# A nanobody against the strands and loops of an S4 domain protein

A protein surface of strands and loops poses a mixed chemical problem: nonpolar side chains lie among charged groups and exposed backbone, and a partner must cover the former without depriving the latter of hydrogen bonds. The surface studied here belonged to an RNA-binding S4 domain-containing protein from Aestuariivirga, and the partner was a nanobody. All structures and effects on binding were computed, not measured.

Target sequence, possibly one domain of the protein: MDKWLVYARFVKHRSTATELVENGLVRLNSQRITKPAHALKPGDILTLNLPREVRVIRVLGEAEKRGPATQAQQLYEDLAPQPSHASAPENLGA

Starting nanobody: DVQLQESGGGLVQAGGSLRLSCAASGSISDLNLMGWWRQAPGKEREFVARIAIFGKTRLADSVKGRFTISIDSAENTLALQMNRLKPEDTAVYYCFAVHRGRYWGQGTQVTVSS

Predicted starting complex, target first:
Amino acid sequence: MDKWLVYARFVKHRSTATELVENGLVRLNSQRITKPAHALKPGDILTLNLPREVRVIRVLGEAEKRGPATQAQQLYEDLAPQPSHASAPENLGA
Amino acid sequence: DVQLQESGGGLVQAGGSLRLSCAASGSISDLNLMGWWRQAPGKEREFVARIAIFGKTRLADSVKGRFTISIDSAENTLALQMNRLKPEDTAVYYCFAVHRGRYWGQGTQVTVSS
């Protein structure tokens, strides 16, 4: 999970992802989880309590590295509708 | 499946107040995100307010300082308190929730007369 949050560009650093999970700020399929290495699979629903806003997303895929934002956006579907979906704001994890 | 039912809409004079409610078929604590959207005649549906599990809220700039979103756990309802209403707030207001997918209510009409 922690690496995936970095590759999907929800946070910049793995240590930030680890803290997010260990502090109980992540739900997986409506269940709070605290294990940073917890496995993810396509179809999983994540709720992320980020500093600026809460994100609710469906996991679509995996990655081997932190790629460009366009590749990162292919890893998930944002379930919260936005007024301007084409101009999604940047994720500011810190 | 989540079923959502809005109530509290109606006709109000400009400067007045209304309180909208949204009842959910299951426990609201199981929902990840709830909110309100609205649609005026001839316009696209637009965001009004949302509240997430963990308690974080977000409001559209056009309603900040006038509208308040809250969850009533005892009543198992989402509420939208609308104060200092303007004719521009006239719309159908839709309750919205995210669980395993996106869910919408049927809508309630709010009409603000001058």

Residues are numbered sequentially along each chain, without an antibody numbering scheme. At the outset, the binder's CDR1 and CDR2 loops lay mainly against the target's strands, while CDR3 and part of the framework met the target's L79 to P83 loop. Each candidate was made from the current lead, initially the starting nanobody, and compared with it.

## Candidate 1: R to L at position 100

With R to L at position 100 in CDR3, the binder was predicted to bind less tightly. No reliable placement emerged for the variant. The binder's R100 had hydrogen-bonded to target R58 through its own backbone, which leucine could also supply, so the contacts did not explain the decline.

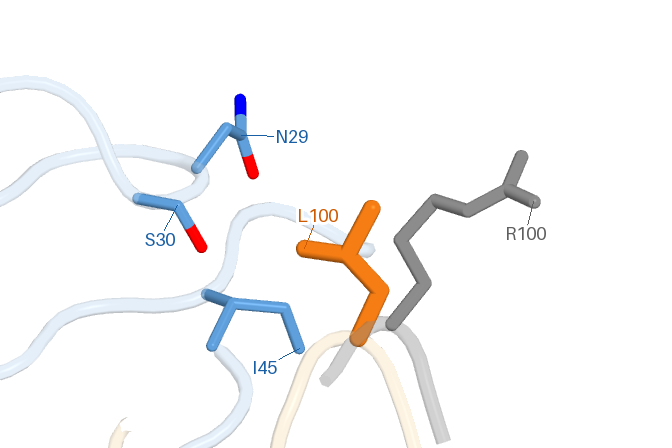
R to L at position 100 near target N29, S30 and I45, with the old side chain gray, the new one orange and target residues blue. In every panel, a dashed line is a polar contact in that particular model; a bond that most other predictions lack is treated as absent in the text.

## Candidate 2: N to H at position 32, R to E at position 102

In silico, replacing N with H at 32 and R with E at 102 lowered affinity and left the binding geometry uncertain. In CDR1, N32 had hydrogen-bonded to target T47 and touched target V56. In CDR3, R102 had bonded to the backbone of target D78 and L79. Histidine is bulkier than asparagine, and glutamate cannot donate hydrogen bonds to backbone carbonyls, so either could have been responsible.

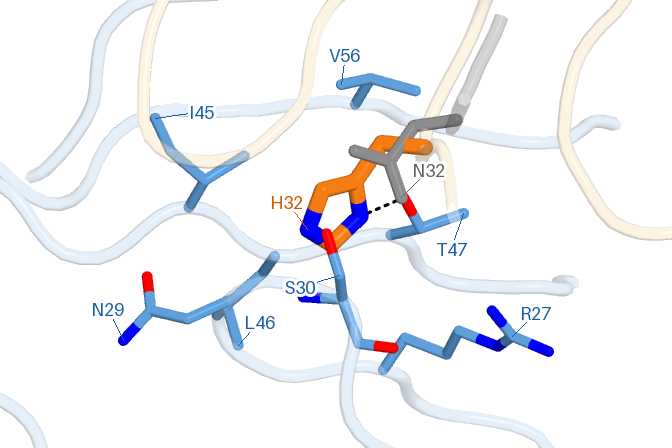
N to H at position 32, with target S30, T47 and V56.

## Candidate 3: R to D at position 58

On taking R to D at position 58 in CDR2, the binder was expected to keep about the same engagement. Its salt bridge to target E53 disappeared, and aspartate found no steady partner. Elsewhere, binder R50 gained bonds to the backbone of target V54 and A80, while binder W37 lost touch with target P81. The salt bridge thus seemed dispensable, perhaps because the interface could readjust. The lead was unchanged.

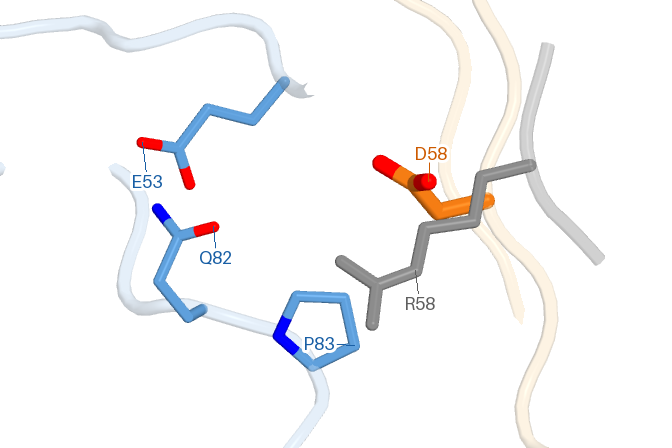
R to D at position 58, with target E53, Q82 and P83.

## Candidate 4: G to T at position 101, R to Q at position 102

With G to T at 101 and R to Q at 102, the modelled binder held the target more tightly. Like the glycine before it, T101 only grazed target R58. Q102 kept the bond to target L79's backbone, gave up that to D78 and settled against target P81, while framework F47 left target P83. A neutral amide may have suited this loop, and threonine may have stiffened CDR3, but their contributions were not separated. This candidate became the current lead.

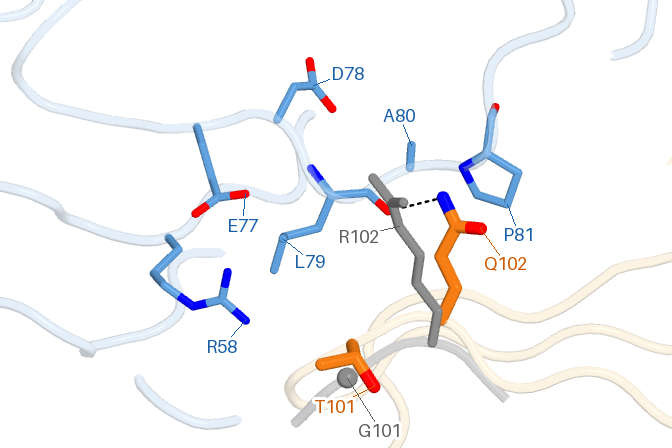
G to T at position 101 and R to Q at position 102, with target R58, D78, L79 and P81.

## Candidate 5: L to R at position 33

The computed affinity of the variant with L to R at position 33 fell far below the current lead's, and no credible complex was obtained. In CDR1, L33 had rested on target A80, close to target V56 and P81. Arginine probably brought too much length and charge into this nonpolar patch.

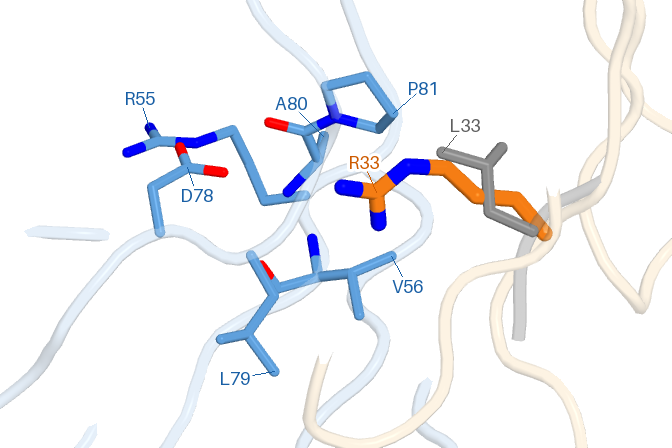
L to R at position 33, overlaid on the lead's pose, with target V56, A80 and P81.

## Candidate 6: F to Y at position 54

Giving the binder F to Y at position 54 in CDR2 was predicted to impair engagement. The phenyl ring had lain across target L25, V26, R27, T47 and N49. Tyrosine kept R27 and N49 and reached target V54, but lost the others. Binder D30 also lost its backbone bond to target S30, although binder R50 gained a salt bridge to target E53. The added hydroxyl, which found no hydrogen-bond partner on the target, seemed to shift the ring from its seat.

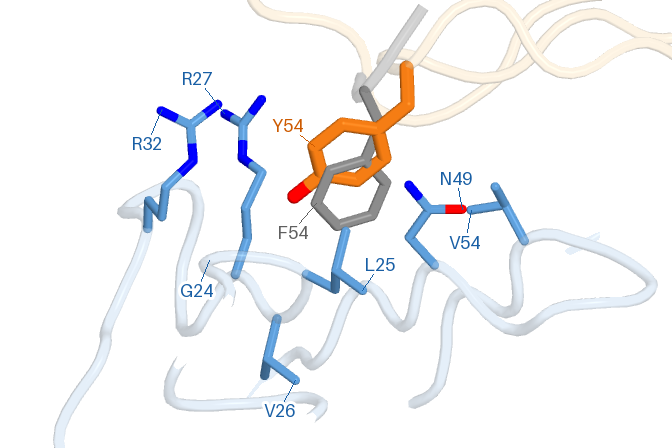
F to Y at position 54, with target L25, V26, R27, N49 and V54.

## Candidate 7: L to F at position 33, I to V at position 53

With L to F at 33 and I to V at 53, the binder appeared in the model to bind less tightly. F33 extended its reach from target A80 to target V54 and V56, whereas the shorter V53 in CDR2 kept target R27 but lost S30 and T47. New backbone bonds, from binder S29 to target R27 and binder Q102 to target A80, did not compensate. Either crowding at 33 or underfilling at 53 could have been the cost.

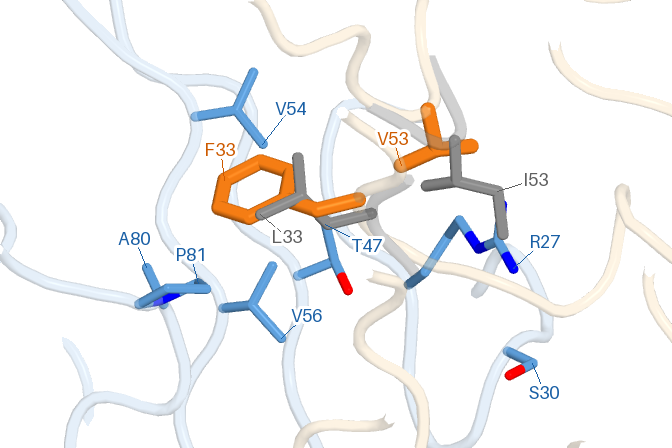
L to F at position 33 and I to V at position 53, with target R27, S30, T47, V54, V56 and A80.

## Candidate 8: I to F at position 53, F to I at position 96

In silico, affinity declined with I to F at 53 and F to I at 96. At the base of CDR3, I96 still met target P81, as phenylalanine had. F53 kept only target R27, while binder N32 and L33 lost their packing against target T47 and A80, respectively. Both a smaller and a larger residue at 53 had given up target S30 and T47, suggesting that isoleucine's shape mattered, though neither was tested alone.

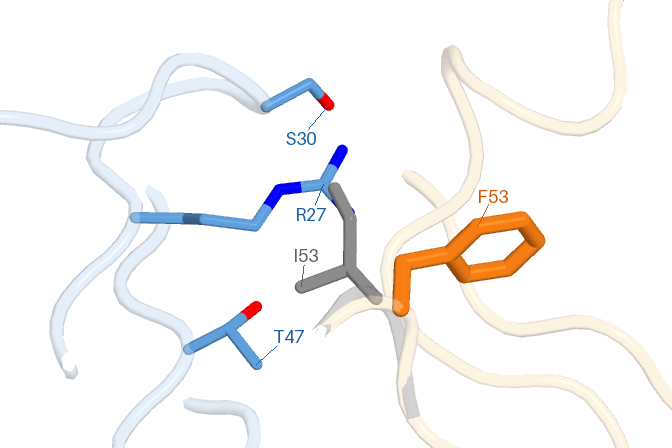
I to F at position 53, with target R27, S30 and T47.

## Candidate 9: D to R at position 30, K to P at position 56

Once the binder carried D to R at 30 and K to P at 56, its predicted engagement was severely impaired, with no dependable docking. D30 in CDR1 had bonded to target S30 through its backbone. K56 in CDR2 had bonded to target N49 and the backbone of L50. Proline could donate neither of lysine's bonds, a plausible cause, although the charge reversal at 30 may have contributed.

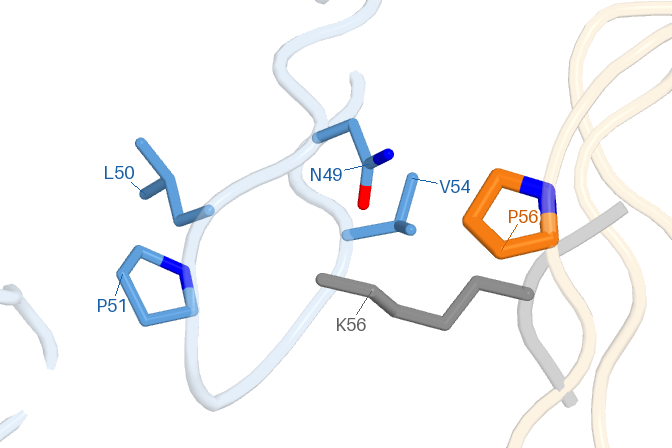
K to P at position 56, with target N49, L50, P51 and V54.

## Candidate 10: L to P at position 33, F to I at position 96

With L to P at 33 and F to I at 96, modelled binding was far weaker and the arrangement unresolved. The original residues had covered target A80 and P81, respectively. Since I96 had allowed a defined complex in candidate 8, suspicion fell on proline, which removes a backbone NH and restricts the chain.

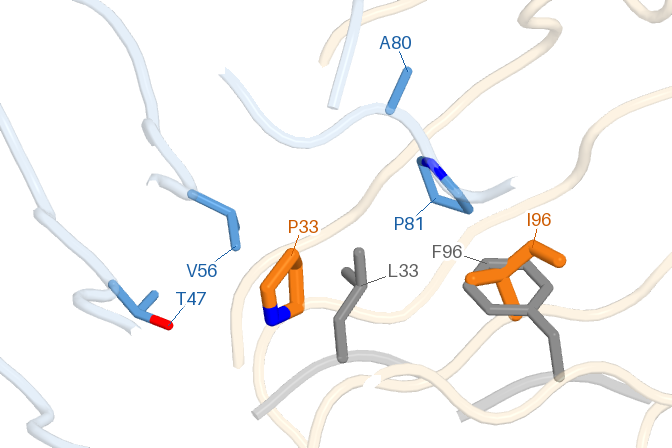
L to P at position 33 and F to I at position 96, with target V56, A80 and P81.

## Candidate 11: S to K at position 29, L to T at position 33

Computed affinity dropped sharply with S to K at 29 and L to T at 33, and the binder could not be placed with confidence. S29 in CDR1 had made no steady contact with the target, whereas L33 had touched target A80. Short, polar threonine may have left that patch uncovered, but the lysine could not be excluded as a cause.

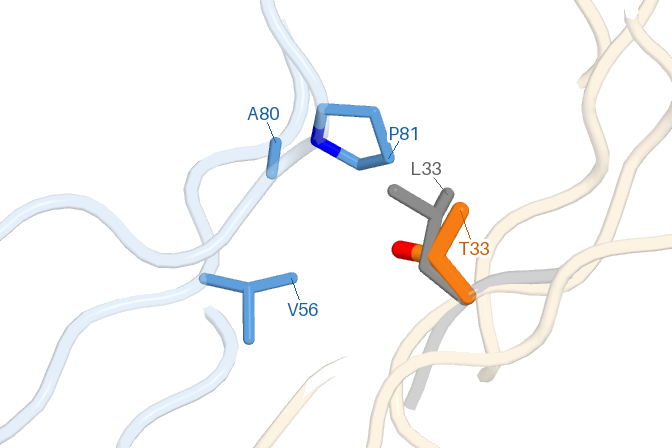
L to T at position 33, overlaid on the lead's pose, with target V56, A80 and P81.

## Candidate 12: F to W at position 54, Q to F at position 102

Adopting F to W at 54 and Q to F at 102 was expected to weaken engagement greatly. No convincing complex formed. The larger indole may have overfilled the seat of F54 among target L25, R27 and N49, while phenylalanine at 102 lacked the amide that could bond to target L79's backbone.

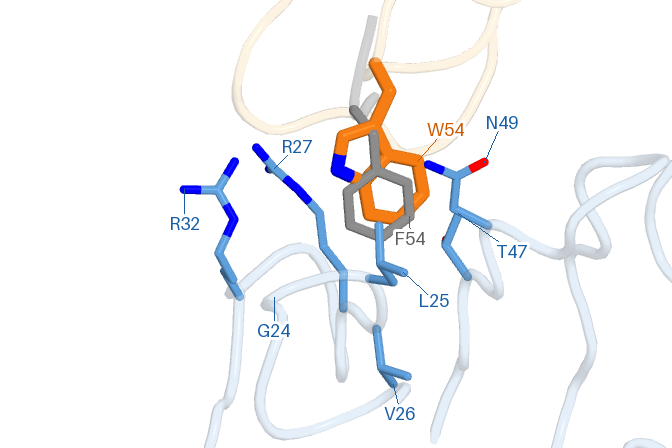
F to W at position 54, with target L25, V26, R27, T47 and N49.

## Candidate 13: N to M at position 32, F to L at position 54

With N to M at 32 and F to L at 54, the binder was predicted to bind much less tightly, in no well-defined orientation. N32 had hydrogen-bonded to target S30 and T47, a role poorly suited to methionine. Leucine remained nonpolar but lacked the flat face that F54 had spread from target L25 to N49. Either loss might have sufficed.

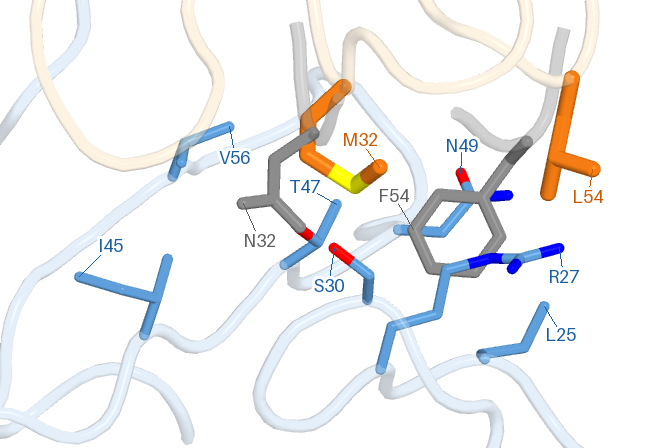
N to M at position 32 and F to L at position 54, with target L25, R27, S30, T47 and N49.

## Candidate 14: I to R at position 53, Q to E at position 102

In silico, I to R at 53 with Q to E at 102 reduced affinity steeply and left the placement in doubt. I53 had lain against target R27, where another arginine risked repulsion. Glutamate kept glutamine's shape but lacked its donor for the backbone of target L79. Both explanations remained inferences.

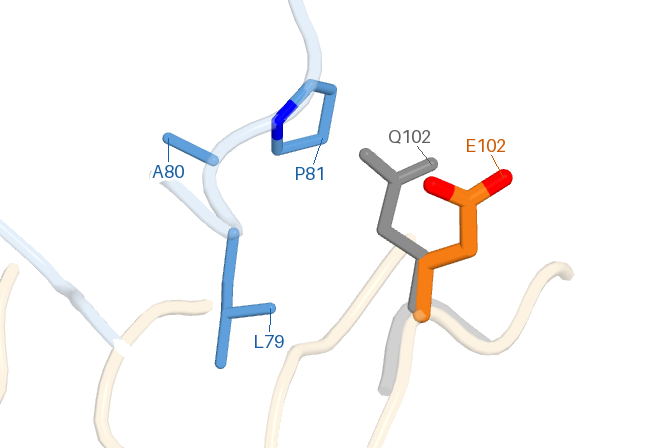
Q to E at position 102, overlaid on the lead's pose, with target L79, A80 and P81.

## Candidate 15: K to R at position 56

When the binder took on K to R at position 56, its predicted engagement was enhanced. Arginine retained lysine's bonds to target N49 and the L50 backbone, added bonds to the backbone of target P51 and R52, and lay against target E53 as well as V54. Its broad guanidinium group could apparently serve more of the loop's carbonyls than lysine's compact ammonium. This candidate became the current lead.

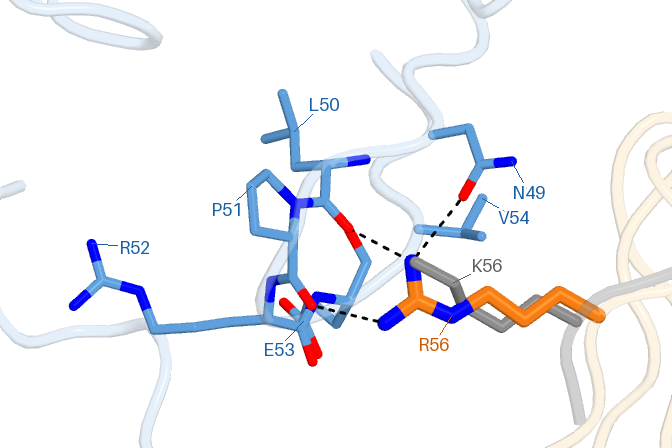
K to R at position 56, with target N49, L50, P51, R52, E53 and V54.

## Candidate 16: A to D at position 52, F to H at position 54

With A to D at 52 and F to H at 54, computed binding was far weaker, and no trustworthy geometry was found. A52 in CDR2 had touched target V54, and the contacts of F54 by now included target L48 and V54. Placing a carboxylate against valine and substituting a smaller, polar ring probably both disfavored burial, though they were not tested apart.

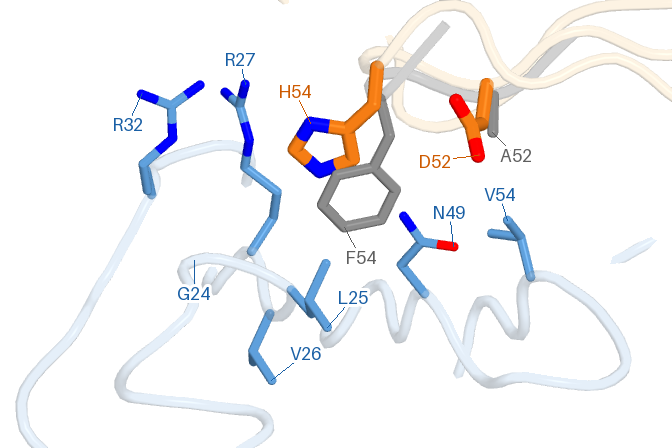
A to D at position 52 and F to H at position 54, overlaid on the lead's pose, with target L25, R27, N49 and V54.

## Candidate 17: D to P at position 30, H to L at position 99

The modelled affinity of the variant with D to P at 30 and H to L at 99 improved on the current lead's. P30 kept the backbone bond to target S30. In CDR3, L99 only skimmed target S30, I45 and L79, as histidine had, and binder I53 lost contact with target T47. The contacts did not account for the gain, although proline may have preorganized CDR1 or leucine may have suited its nonpolar neighbors. The pair was carried forward as the current lead.

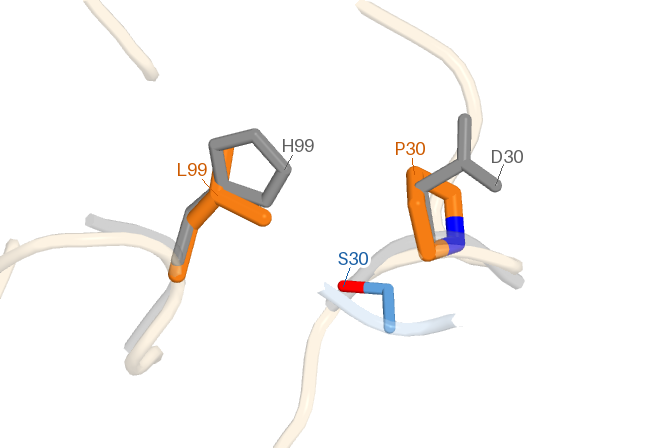
D to P at position 30 and H to L at position 99, with target S30.

## Candidate 18: L to I at position 33, R to L at position 56

Introducing L to I at 33 and R to L at 56 was predicted to impair engagement severely, and the complex lost its definition. Leucine at 56 could make none of arginine's side-chain bonds to the target's N49 to R52 stretch, the likelier cause. Isoleucine's branching near the backbone might also have disturbed the fit of L33 against target V56 and A80.

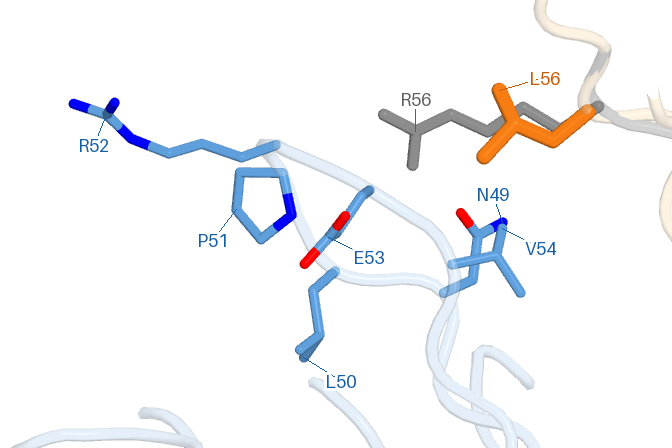
R to L at position 56, overlaid on the lead's pose, with target N49, L50, P51, R52 and E53.

## What the target asked of a binder

Candidate 17 was the best overall, with a confidently modelled interface and predicted binding far better than the starting nanobody's. It carried D to P at 30, K to R at 56, H to L at 99, G to T at 101 and R to Q at 102.

Final nanobody: DVQLQESGGGLVQAGGSLRLSCAASGSISPLNLMGWWRQAPGKEREFVARIAIFGRTRLADSVKGRFTISIDSAENTLALQMNRLKPEDTAVYYCFAVLRTQYWGQGTQVTVSS

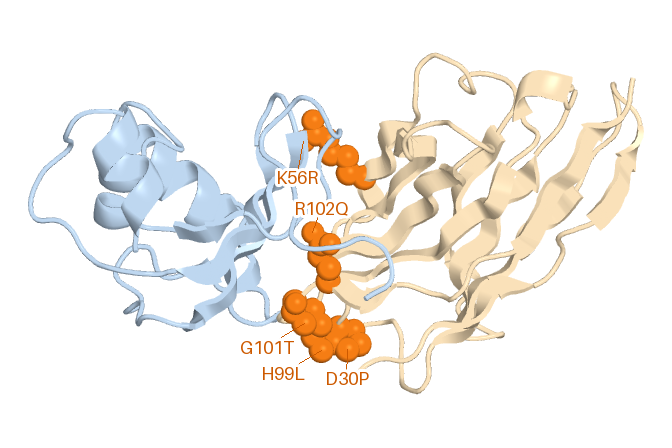
The final complex, with the target pale blue, the binder pale orange and side chains that differ from the start as orange spheres.

The predictions favored closely fitted nonpolar side chains bordered by hydrogen-bond donors. Single replacements gave the clearest guidance: phenylalanine at binder position 54 against the target's strands, leucine rather than arginine at 33 over target V56 and A80, and arginine at 56 for the backbone of target L50 to R52. Arginine was also preferred to leucine at 100, where in the final model it bonded to target G43's backbone and lay against target I45.

Paired replacements pointed less firmly to asparagine at binder position 32 for target S30 and T47, alanine at 52 for target V54, isoleucine at 53 for target R27, and glutamine at 102 for target L79's backbone. Binder P30 with L99, and T101 with Q102, were favored only as pairs. Binder W37, F96 and W104 surrounded target P81, though the need for their rings was not isolated.

The salt bridge from binder position 58 appeared optional. The predictions argued against putting charge into the nonpolar contacts, altering the ring at 54, or removing the donors at 32, 56 and 102.